Biochemist: The target is a MobA-like NTP transferase domain-containing protein from Corynebacterium.

Target sequence: MLARTAPYATIIVAGGRGSRMGGADKASLRVGGQRLVDRLHSYLPYGTPSVVVSPHWLGLPQVCESPLYGGPTAGIAAGYRFLTRGDSAQHSQRELVAVLAVDAPESPIAIPHLIDGLGEHSVAVAAAGNQIQPLCAVWRVDALGRALTRLGRVHNRSARSLLRAADSVAVVQVGEEVRDYDTPQELRTYEQRISGSV

Starting nanobody, numbered sequentially: QLQLVETGGGLVKPGGSLRLSCVVSGFPFILTPLAWVRQAPGKELEWVSDIRQYLDFTLYADSVKGRFTISTDNAKNTLYLQMSSLKPEDTAVYYCARALGLRRGKYDYWGQGTQVTVSS

Structure prediction before any mutation:
Amino acid sequence: MLARTAPYATIIVAGGRGSRMGGADKASLRVGGQRLVDRLHSYLPYGTPSVVVSPHWLGLPQVCESPLYGGPTAGIAAGYRFLTRGDSAQHSQRELVAVLAVDAPESPIAIPHLIDGLGEHSVAVAAAGNQIQPLCAVWRVDALGRALTRLGRVHNRSARSLLRAADSVAVVQVGEEVRDYDTPQELRTYEQRISGSV
Amino acid sequence: QLQLVETGGGLVKPGGSLRLSCVVSGFPFILTPLAWVRQAPGKELEWVSDIRQYLDFTLYADSVKGRFTISTDNAKNTLYLQMSSLKPEDTAVYYCARALGLRRGKYDYWGQGTQVTVSS
């Protein structure tokens, strides 16, 4: 009997003031010949609705917060609106939404574990060791909407602040799949690892 | 399996101080959402304080605010409740518990409790 992961939609946070000032559009950076955003997307089940939050054209369904550089919670809010205000047949049928960062291109591997650990909680957030990863989380769609409303102002608010606005939070231990790559050296190390495995 | 073990209760005069401890095992301490809950003789359970280190979140019941301080020692996997300016109405069994909600929520794991008696 095959195990089935509950269907979800995805918000991929890929842009913002820090990312742009840290050395270009990370979503477009290539590792092993593949853009980071495409590598992340390749881990998603076929047909998964997704939206990338980036001011740069990527050739994918995308949105950006207004005004720009509003931080991760503003980006999540923009993605949420895109997924819930679009064609109602397209996105209104998914009760779960994953929130991911392009900096962690293998993080979709964690999503089945997050869904398994969600239980009756509003959101399941990944942890590696003793550190939670606020941009590796699965939300109930209605709970994300309530948390955004409760938070009020979304600009210049951390993803951790959004988690504090949730009704309840499950913490799910995961492995290396949530590793983020924030520097050129880290990206080169990642590229060496995936090239040596091929 | 998560285990919670309270110690540090005892008899203290009004106005005195006492520190309760709760040693946590079986789950990563920093990620465990913890609370202090108390029960006076013949009374219902009363929430005292919450802490979630991973969210920088602490909260106190109005009845203890300014007198009690929740804290942790991560090297010892230990939760503390520092109680000062104790009153006879603080007499209760104090429990360490794992909270399920961010506000006064349900609790799914409990310690055995430690008795605090404030009496002349």
């Amino acid at each position: 009997m095959l195990a089935r992961t509950a269907p979800y939609a995805t918000i991929i946070v890929a842009g913002g003031r820090g990312s742009r000032m840290g050395g270009a559009d990370k979503a477009s950076l290539r590792v092993g010949g593949q853009r980071l955003v495409d590598r992340l997307h390749s881990y998603l089940p076929y047909g998964t609705p997704s939206v990338v939050v980036s001011p740069h054209w990527l050739g994918l369904p995308q949105v950006c917060e207004s005004p720009l550089y509003g931080g991760p919670t503003a980006g999540i809010a923009a993605g949420y609106r895109f997924l819930t205000r679009g064609d109602s047949a397209q996105h209104s049928q998914r009760e779960l939404v994953a929130v991911l960062a392009v900096d962690a291109p293998e993080s979709p591997i964690a999503i089945p574990h997050l869904i398994d650990g969600l239980g009756e909680h509003s959101v399941a957030v990944a942890a590696a060791g003793n550190q939670i990863q606020p941009l590796c989380a699965v939300w109930r769609v209605d709970a994300l909407g309530r948390a955004l409303t409760r938070l009020g102002r979304v600009h210049n608010r951390s993803a951790r602040s959004l988690l504090r606005a949730a009704d309840s939070v499950a913490v799910v231990q995961v492995g290396e799949e949530v590793r983020d790559y924030d520097t050129p050296q880290e990206l080169r190390t990642y590229e060496q690892r995936i090239s040596g495995s091929v | 399996q998560l285990q919670l073990v309270e110690t540090g209760g005892g008899l203290v005069k009004p106005g005195g101080s006492l520190r309760l401890s709760c040693v946590v095992s079986g789950f990563p301490f920093i990620l465990t959402p913890l609370a202090w809950v108390r029960q006076a003789p013949g009374k219902e359970l009363e929430w005292v304080s919450d802490i979630r280190q991973y969210l920088d979140f602490t909260l106190y019941a109005d009845s203890v605010k300014g007198r009690f301080t929740i804290s942790t020692d991560n090297a010892k996997n230990t939760l503390y409740l520092q109680m000062s300016s104790l009153k006879p109405e603080d007499t209760a069994v104090y429990y360490c518990a794992r909270a399920l909600g961010l506000r006064r929520g349900k609790y799914d794991y409990w310690g055995q409790g430690t008795q605090v008696t404030v009496s002349s």

All structures and binding effects here are computed estimates, untested by experiment.

What happens in round one, with Tyr54His in the binder's CDR2 and Leu102Val in CDR3?

Structural biologist: A large predicted loss, so the starting design remains the incumbent. There, binder Tyr54 rests against target Ile132 and Val171 and hydrogen-bonds through its backbone to target Arg160, while binder Leu102 meets target Arg164 and Asp167. The variant cannot be placed reliably, and neither change can be blamed alone.

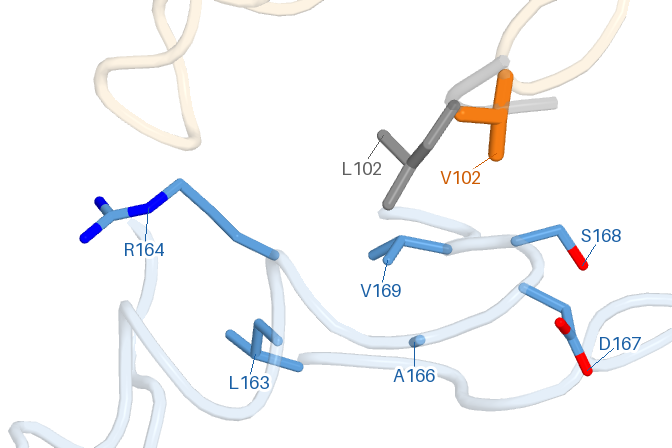
Leu102Val is shown with the old side chain gray, the new one orange, and target residues including Arg164 and Asp167 blue. Here and below, any dashes link polar atoms that lie close in one sampled model; only those that persist from model to model count as bonds in the text.

Biochemist: What about Pro28Asn, in CDR1?

Structural biologist: That brings a predicted gain and becomes the incumbent. Proline only grazes target Asn130 and Gln173, whereas asparagine hydrogen-bonds to Asn130, so a polar amide seems to suit this target loop. Shifts in CDR3 may also matter: binder Arg103 picks up target Ala166 and Asp167, while binder Leu102 leaves target Arg164.

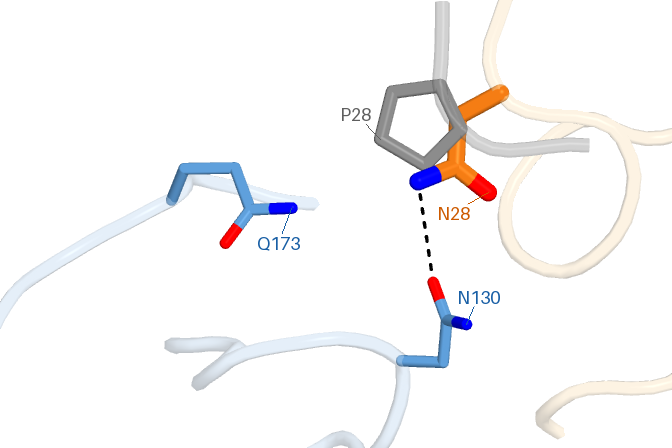
Pro28Asn is shown with target Asn130 and Gln173.

Biochemist: How do Gln53Pro and Phe57Asp fare in CDR2?

Structural biologist: Predicted binding is about level, so neither is kept. Binder position 53 has no lasting target contact either way, and aspartate at 57 lies against target Arg164 as phenylalanine does. Elsewhere, binder Leu31 gains target Ala127, while binder Arg103 gives up target Ala166 and Asp167 but escapes the like charge of Arg150. These shifts may offset one another.

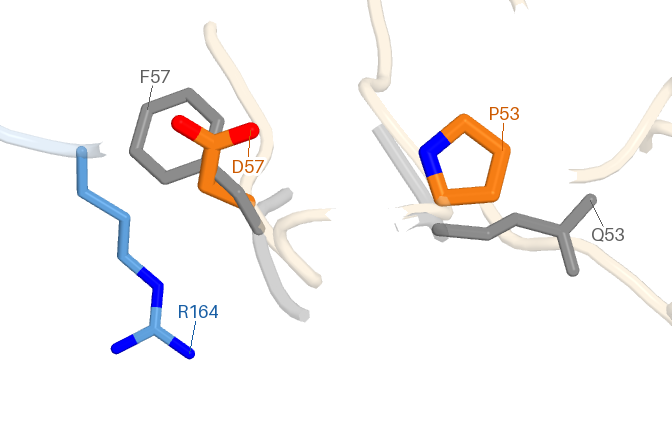
Phe57Asp and Gln53Pro are shown with target Arg164.

Biochemist: And Ile30Ser in CDR1, with Phe57Gly, Thr58Ser and Leu59Tyr in CDR2?

Structural biologist: The predicted loss is large, with no dependable model of the complex. In the incumbent, Ile30 nestles against target Asn130 and Phe57 against target Arg164, while binder positions 58 and 59 have no regular partner. Shrinking both contacting side chains plausibly removes useful packing, and glycine may also loosen the loop.

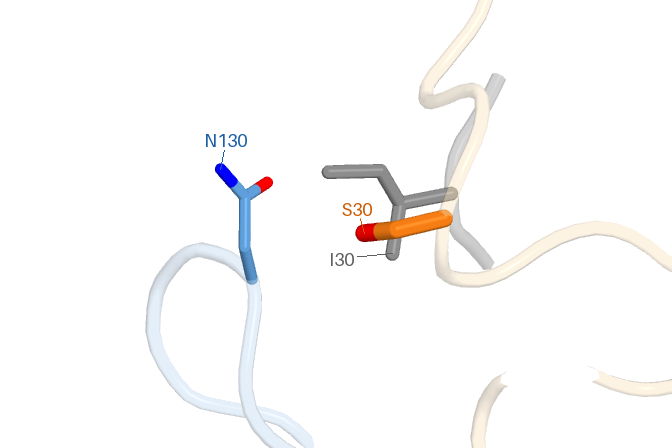
Ile30Ser is shown with target Asn130.

Biochemist: Round five pairs Tyr54Phe with Leu55Glu in CDR2. What follows?

Structural biologist: A large predicted loss, and the binder's placement becomes uncertain. Binder Leu55 normally sits against Leu163 on a target helix, its backbone hydrogen-bonded to target Arg164. Glutamate would bring charge to that hydrophobic contact. Phenylalanine keeps the ring that meets target Ile132 and Val171, but the missing hydroxyl could matter too.

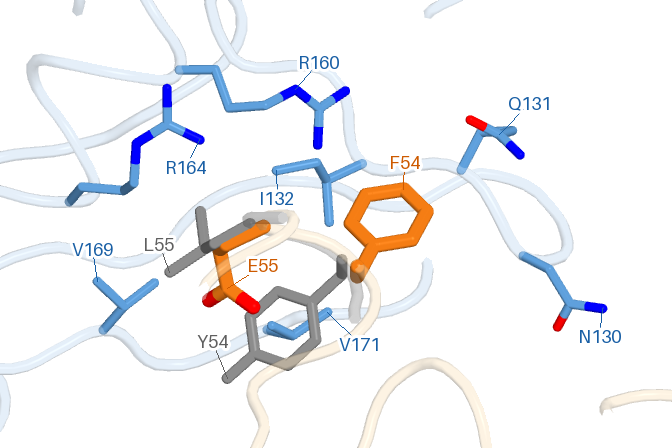
Tyr54Phe and Leu55Glu are overlaid on the incumbent's pose, near target Ile132, Arg160, Arg164 and Val171.

Biochemist: What does Arg103Lys do in CDR3?

Structural biologist: It makes little predicted difference, and arginine stays. Arginine forms a salt bridge with target Asp167 and hydrogen bonds to the backbone of target Ala165 and Ala166, but also lies near positively charged target Arg150. Lysine holds no persistent contact. Perhaps attraction and repulsion roughly cancel, or these contacts simply contribute little.

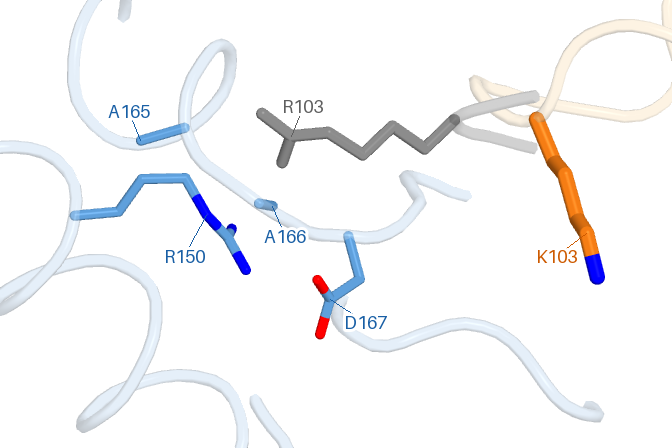
Arg103Lys is shown with target Arg150, Ala165, Ala166 and Asp167.

Biochemist: How about Phe57Asp and Leu59Tyr in CDR2, plus Leu100Asn and Leu102Phe in CDR3?

Structural biologist: Together they give a predicted gain, and all four enter the incumbent. Binder Phe102 lies against target Glu120, His121 and Ser168, where leucine only brushes the latter two. Binder Asp57 stays against target Arg164, whose charge it complements. Binder Asn100 preserves a backbone hydrogen bond to target His121, Tyr59 finds no steady partner, and Arg103 loses its bond to target Ala166. No single change can take the credit.

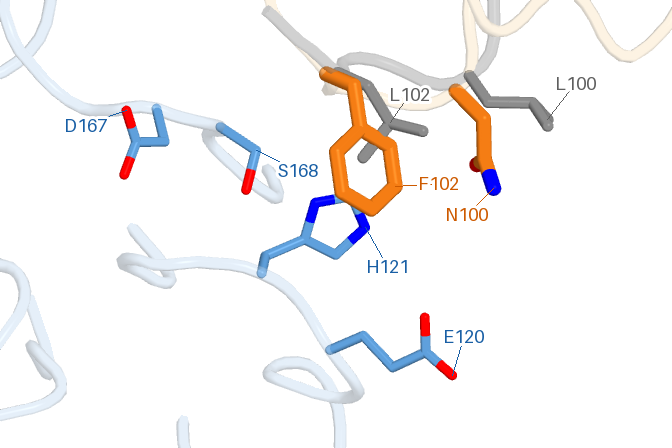
Leu102Phe and Leu100Asn are shown with target Glu120, His121, Asp167 and Ser168.

Biochemist: Round eight spans all three loops, with Leu31Glu, Tyr54Arg, Leu55Ala and Asn100Arg. How does it compare?

Structural biologist: It shows a large predicted loss and no trustworthy bound arrangement. The incumbent's Leu31, Tyr54 and Leu55 cover a surface that includes target Val171, Ile132 and Leu163. Charging two and trimming the third probably spoils that hydrophobic fit. Whether binder position 100 still bonds to target His121 is unknown.

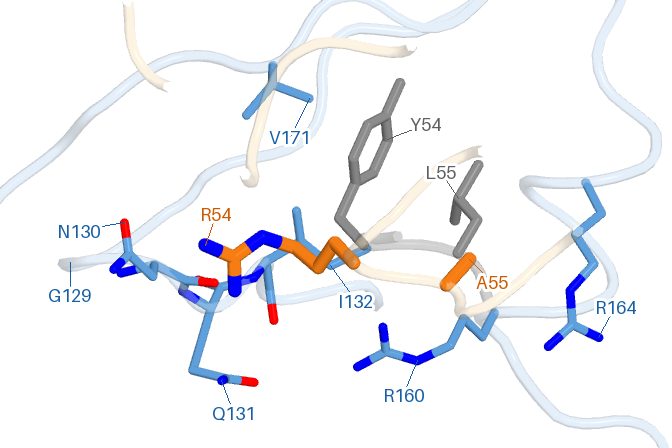
Leu55Ala and Tyr54Arg are overlaid on the incumbent's pose, near target Ile132, Arg160, Arg164 and Val171.

Biochemist: And Tyr54Phe and Leu55Ile in CDR2, with Gly101Ser and Arg103Leu in CDR3?

Structural biologist: Another large predicted loss, without a clear pose to interpret. In the incumbent, Gly101 makes a backbone-to-backbone hydrogen bond with Val169 on a target strand, while Arg103 only skims the target. Serine might crowd that close approach, and isoleucine's earlier branching might fit target Leu163 poorly. Tyr54Phe also recurs from round five, so it remains a suspect.

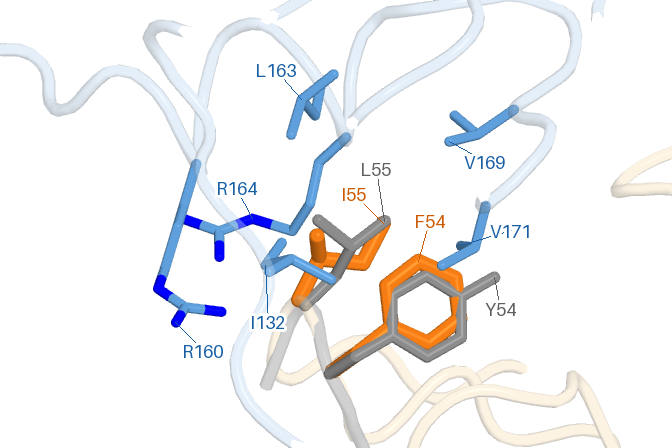
Leu55Ile and Tyr54Phe are shown with target Ile132, Leu163, Arg164 and Val171.

Biochemist: What comes of Thr58Ser in CDR2 with Phe102Leu in CDR3?

Structural biologist: A predicted gain, making this the incumbent. The restored leucine keeps against target Glu120 and His121 without phenylalanine's packing on Ser168. Neither residue at binder position 58 engages the target consistently, and binder Gly101 loses its hydrogen bond to target Val169. The contacts do not explain the gain.

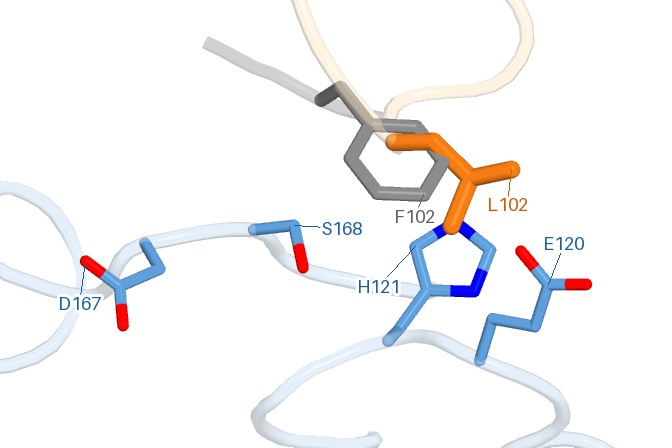
Phe102Leu is shown with target Glu120, His121, Asp167 and Ser168.

Biochemist: Where do Leu55Tyr in CDR2 and Gly101Val in CDR3 lead?

Structural biologist: To a large predicted loss, with the binding orientation unresolved. Binder Leu55 fits against target Leu163, and binder Gly101 lightly touches target His121, Ser168 and Val169. Both replacements add bulk where there may be little room, and valine also restricts the backbone shapes available to glycine.

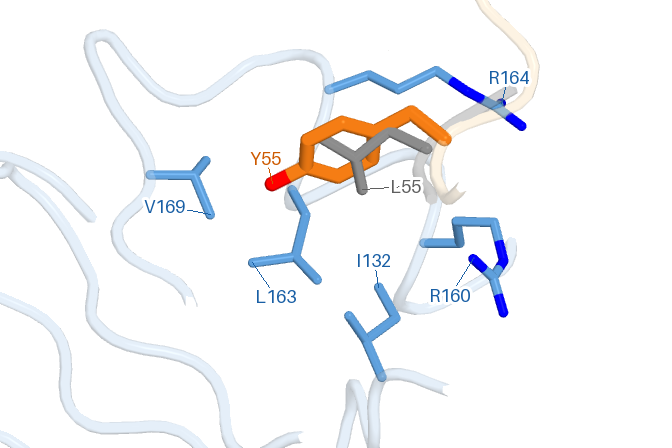
Leu55Tyr is overlaid on the incumbent's pose, near target Ile132, Leu163 and Arg164.

Biochemist: Round twelve combines Ile30Gln and Leu31Arg in CDR1 with Gly101Glu and Leu102Asp in CDR3. What is the result?

Structural biologist: The predicted loss is again large, and no convincing complex emerges. The changes remove nonpolar side chains that meet target Asn130 and Val171 from CDR1, and target Glu120 and His121 from CDR3. The new acidic pair could also be repelled by target Glu120 or Asp167.

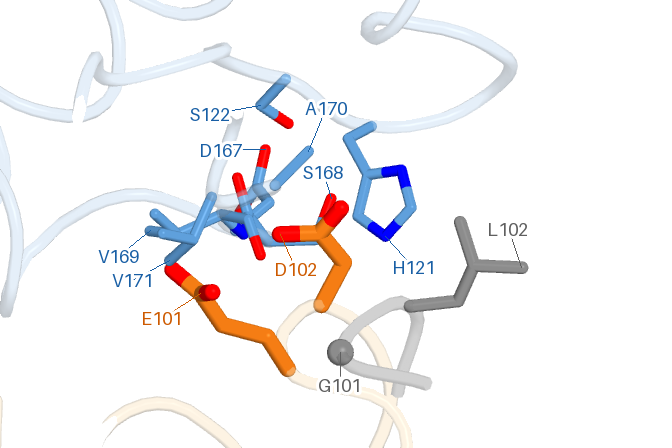
Leu102Asp and Gly101Glu are overlaid on the incumbent's pose, near target His121, Asp167, Ser168 and Val169.

Biochemist: What about Arg52Lys, Asp56Glu and Asp57Asn in CDR2, with Gly101Asn in CDR3?

Structural biologist: They produce a large predicted loss despite new contacts. Binder Glu56 forms salt bridges with target Arg160 and Arg164, where aspartate hardly reaches Arg164. Binder Asn101 meets target His121 and hydrogen-bonds to the backbone of target Val169. However, binder Asn100 loses its bond to His121, binder position 52 loses its faint contacts, and binder Asn57 meets Arg164 without a complementary charge. Those costs may dominate, though the contacts do not clearly explain so large a drop.

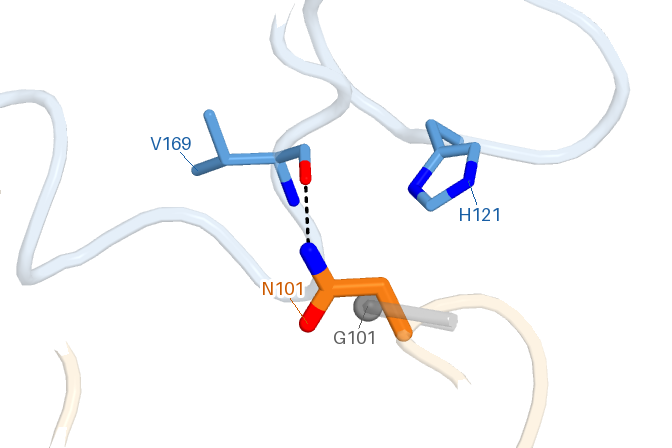
Gly101Asn is shown with target His121 and Val169.

Biochemist: How do Tyr54Met, Leu55Tyr and Asp56Thr in CDR2 fare with Leu102Met in CDR3?

Structural biologist: This round gives a large predicted loss, leaving the binder without a reliable placement. Flexible methionines replace the ring against target Ile132 and Val171 and the leucine against target Glu120 and His121, while a bulkier residue faces target Leu163. Binder Asp56 has little contact to lose. Shape probably matters here as well as hydrophobicity.

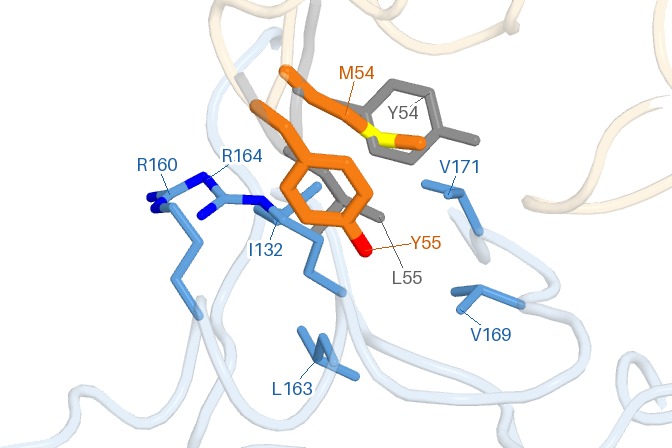
Leu55Tyr and Tyr54Met are shown with target Ile132, Leu163, Arg164 and Val171.

Biochemist: And Asn100Asp alone, in CDR3?

Structural biologist: Predicted binding is essentially unchanged, so the incumbent keeps asparagine. Both residues hydrogen-bond to target His121 through their backbone, as leucine does earlier, which probably explains the tolerance for a different side chain.

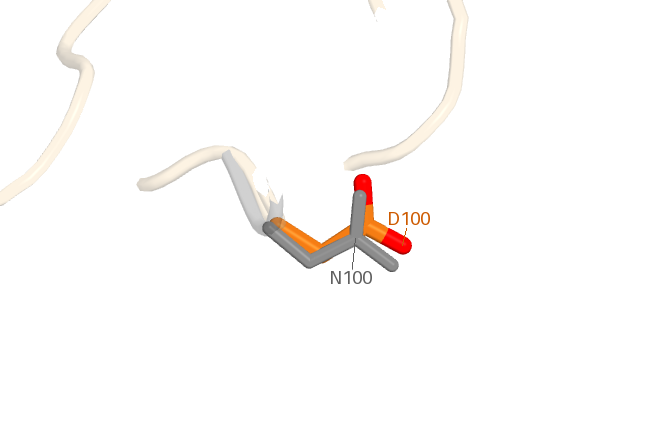
Asn100Asp is shown with no target residue near enough to be drawn.

Biochemist: What happens with Gly101Ala and Leu102Val, also in CDR3?

Structural biologist: A predicted loss, so neither is kept. Alanine loses glycine's light contacts, valine lacks leucine's packing against target Glu120 and His121, and binder Asn100 no longer bonds to His121. An added methyl beside a shortened side chain may ease this stretch away from the target.

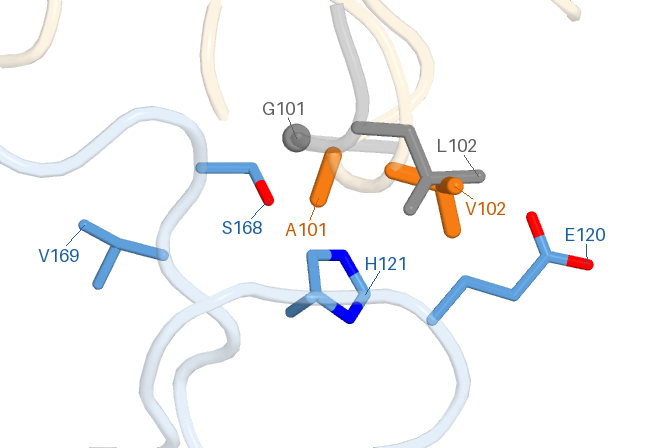
Leu102Val and Gly101Ala are shown with target Glu120, His121, Ser168 and Val169.

Biochemist: Which design ranks highest overall?

Structural biologist: The incumbent from round ten, with a large predicted gain over the start and moderate confidence in its modelled interface. It carries Pro28Asn, Phe57Asp, Thr58Ser, Leu59Tyr and Leu100Asn, with position 102 back at leucine.

Final sequence: QLQLVETGGGLVKPGGSLRLSCVVSGFNFILTPLAWVRQAPGKELEWVSDIRQYLDDSYYADSVKGRFTISTDNAKNTLYLQMSSLKPEDTAVYYCARANGLRRGKYDYWGQGTQVTVSS

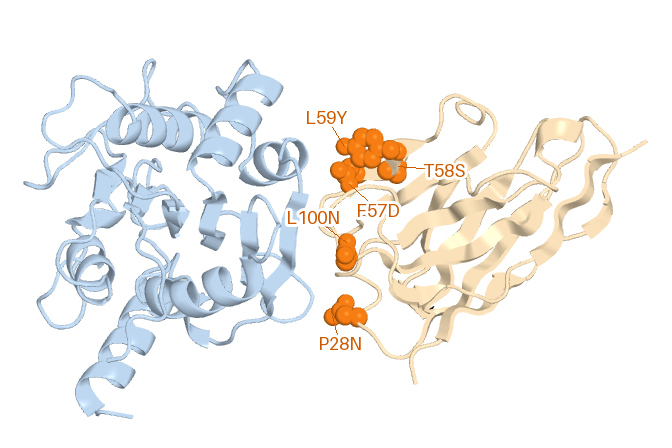
The final complex shows the target in pale blue and the binder in pale orange, with side chains that differ from the start as orange spheres.

Biochemist: So what does this target want from a binder?

Structural biologist: The predictions favor a closely fitted hydrophobic center: binder Tyr54 against target Ile132 and Val171, Leu55 against target Leu163, and their backbones bonded to target Arg160 and Arg164. In CDR1, they favor nonpolar Ile30 and Leu31 against target Asn130, with Leu31 also reaching target Val171. Binder Asn28 adds a hydrogen bond to Asn130, and is the only change that gives a predicted gain on its own.

Around that center, the favored binder places Asp57 beside target Arg164, the backbone of position 100 at target His121, and a sizeable hydrophobic residue at 102, leucine or phenylalanine, against target Glu120 and His121. Aspartate at binder position 100 and lysine at 103 appear tolerated.

The predictions argue against charging, shrinking or reshaping the central hydrophobic residues, and against replacing binder Gly101, although that evidence all comes from combined changes. Extra salt bridges are no guarantee of a predicted gain.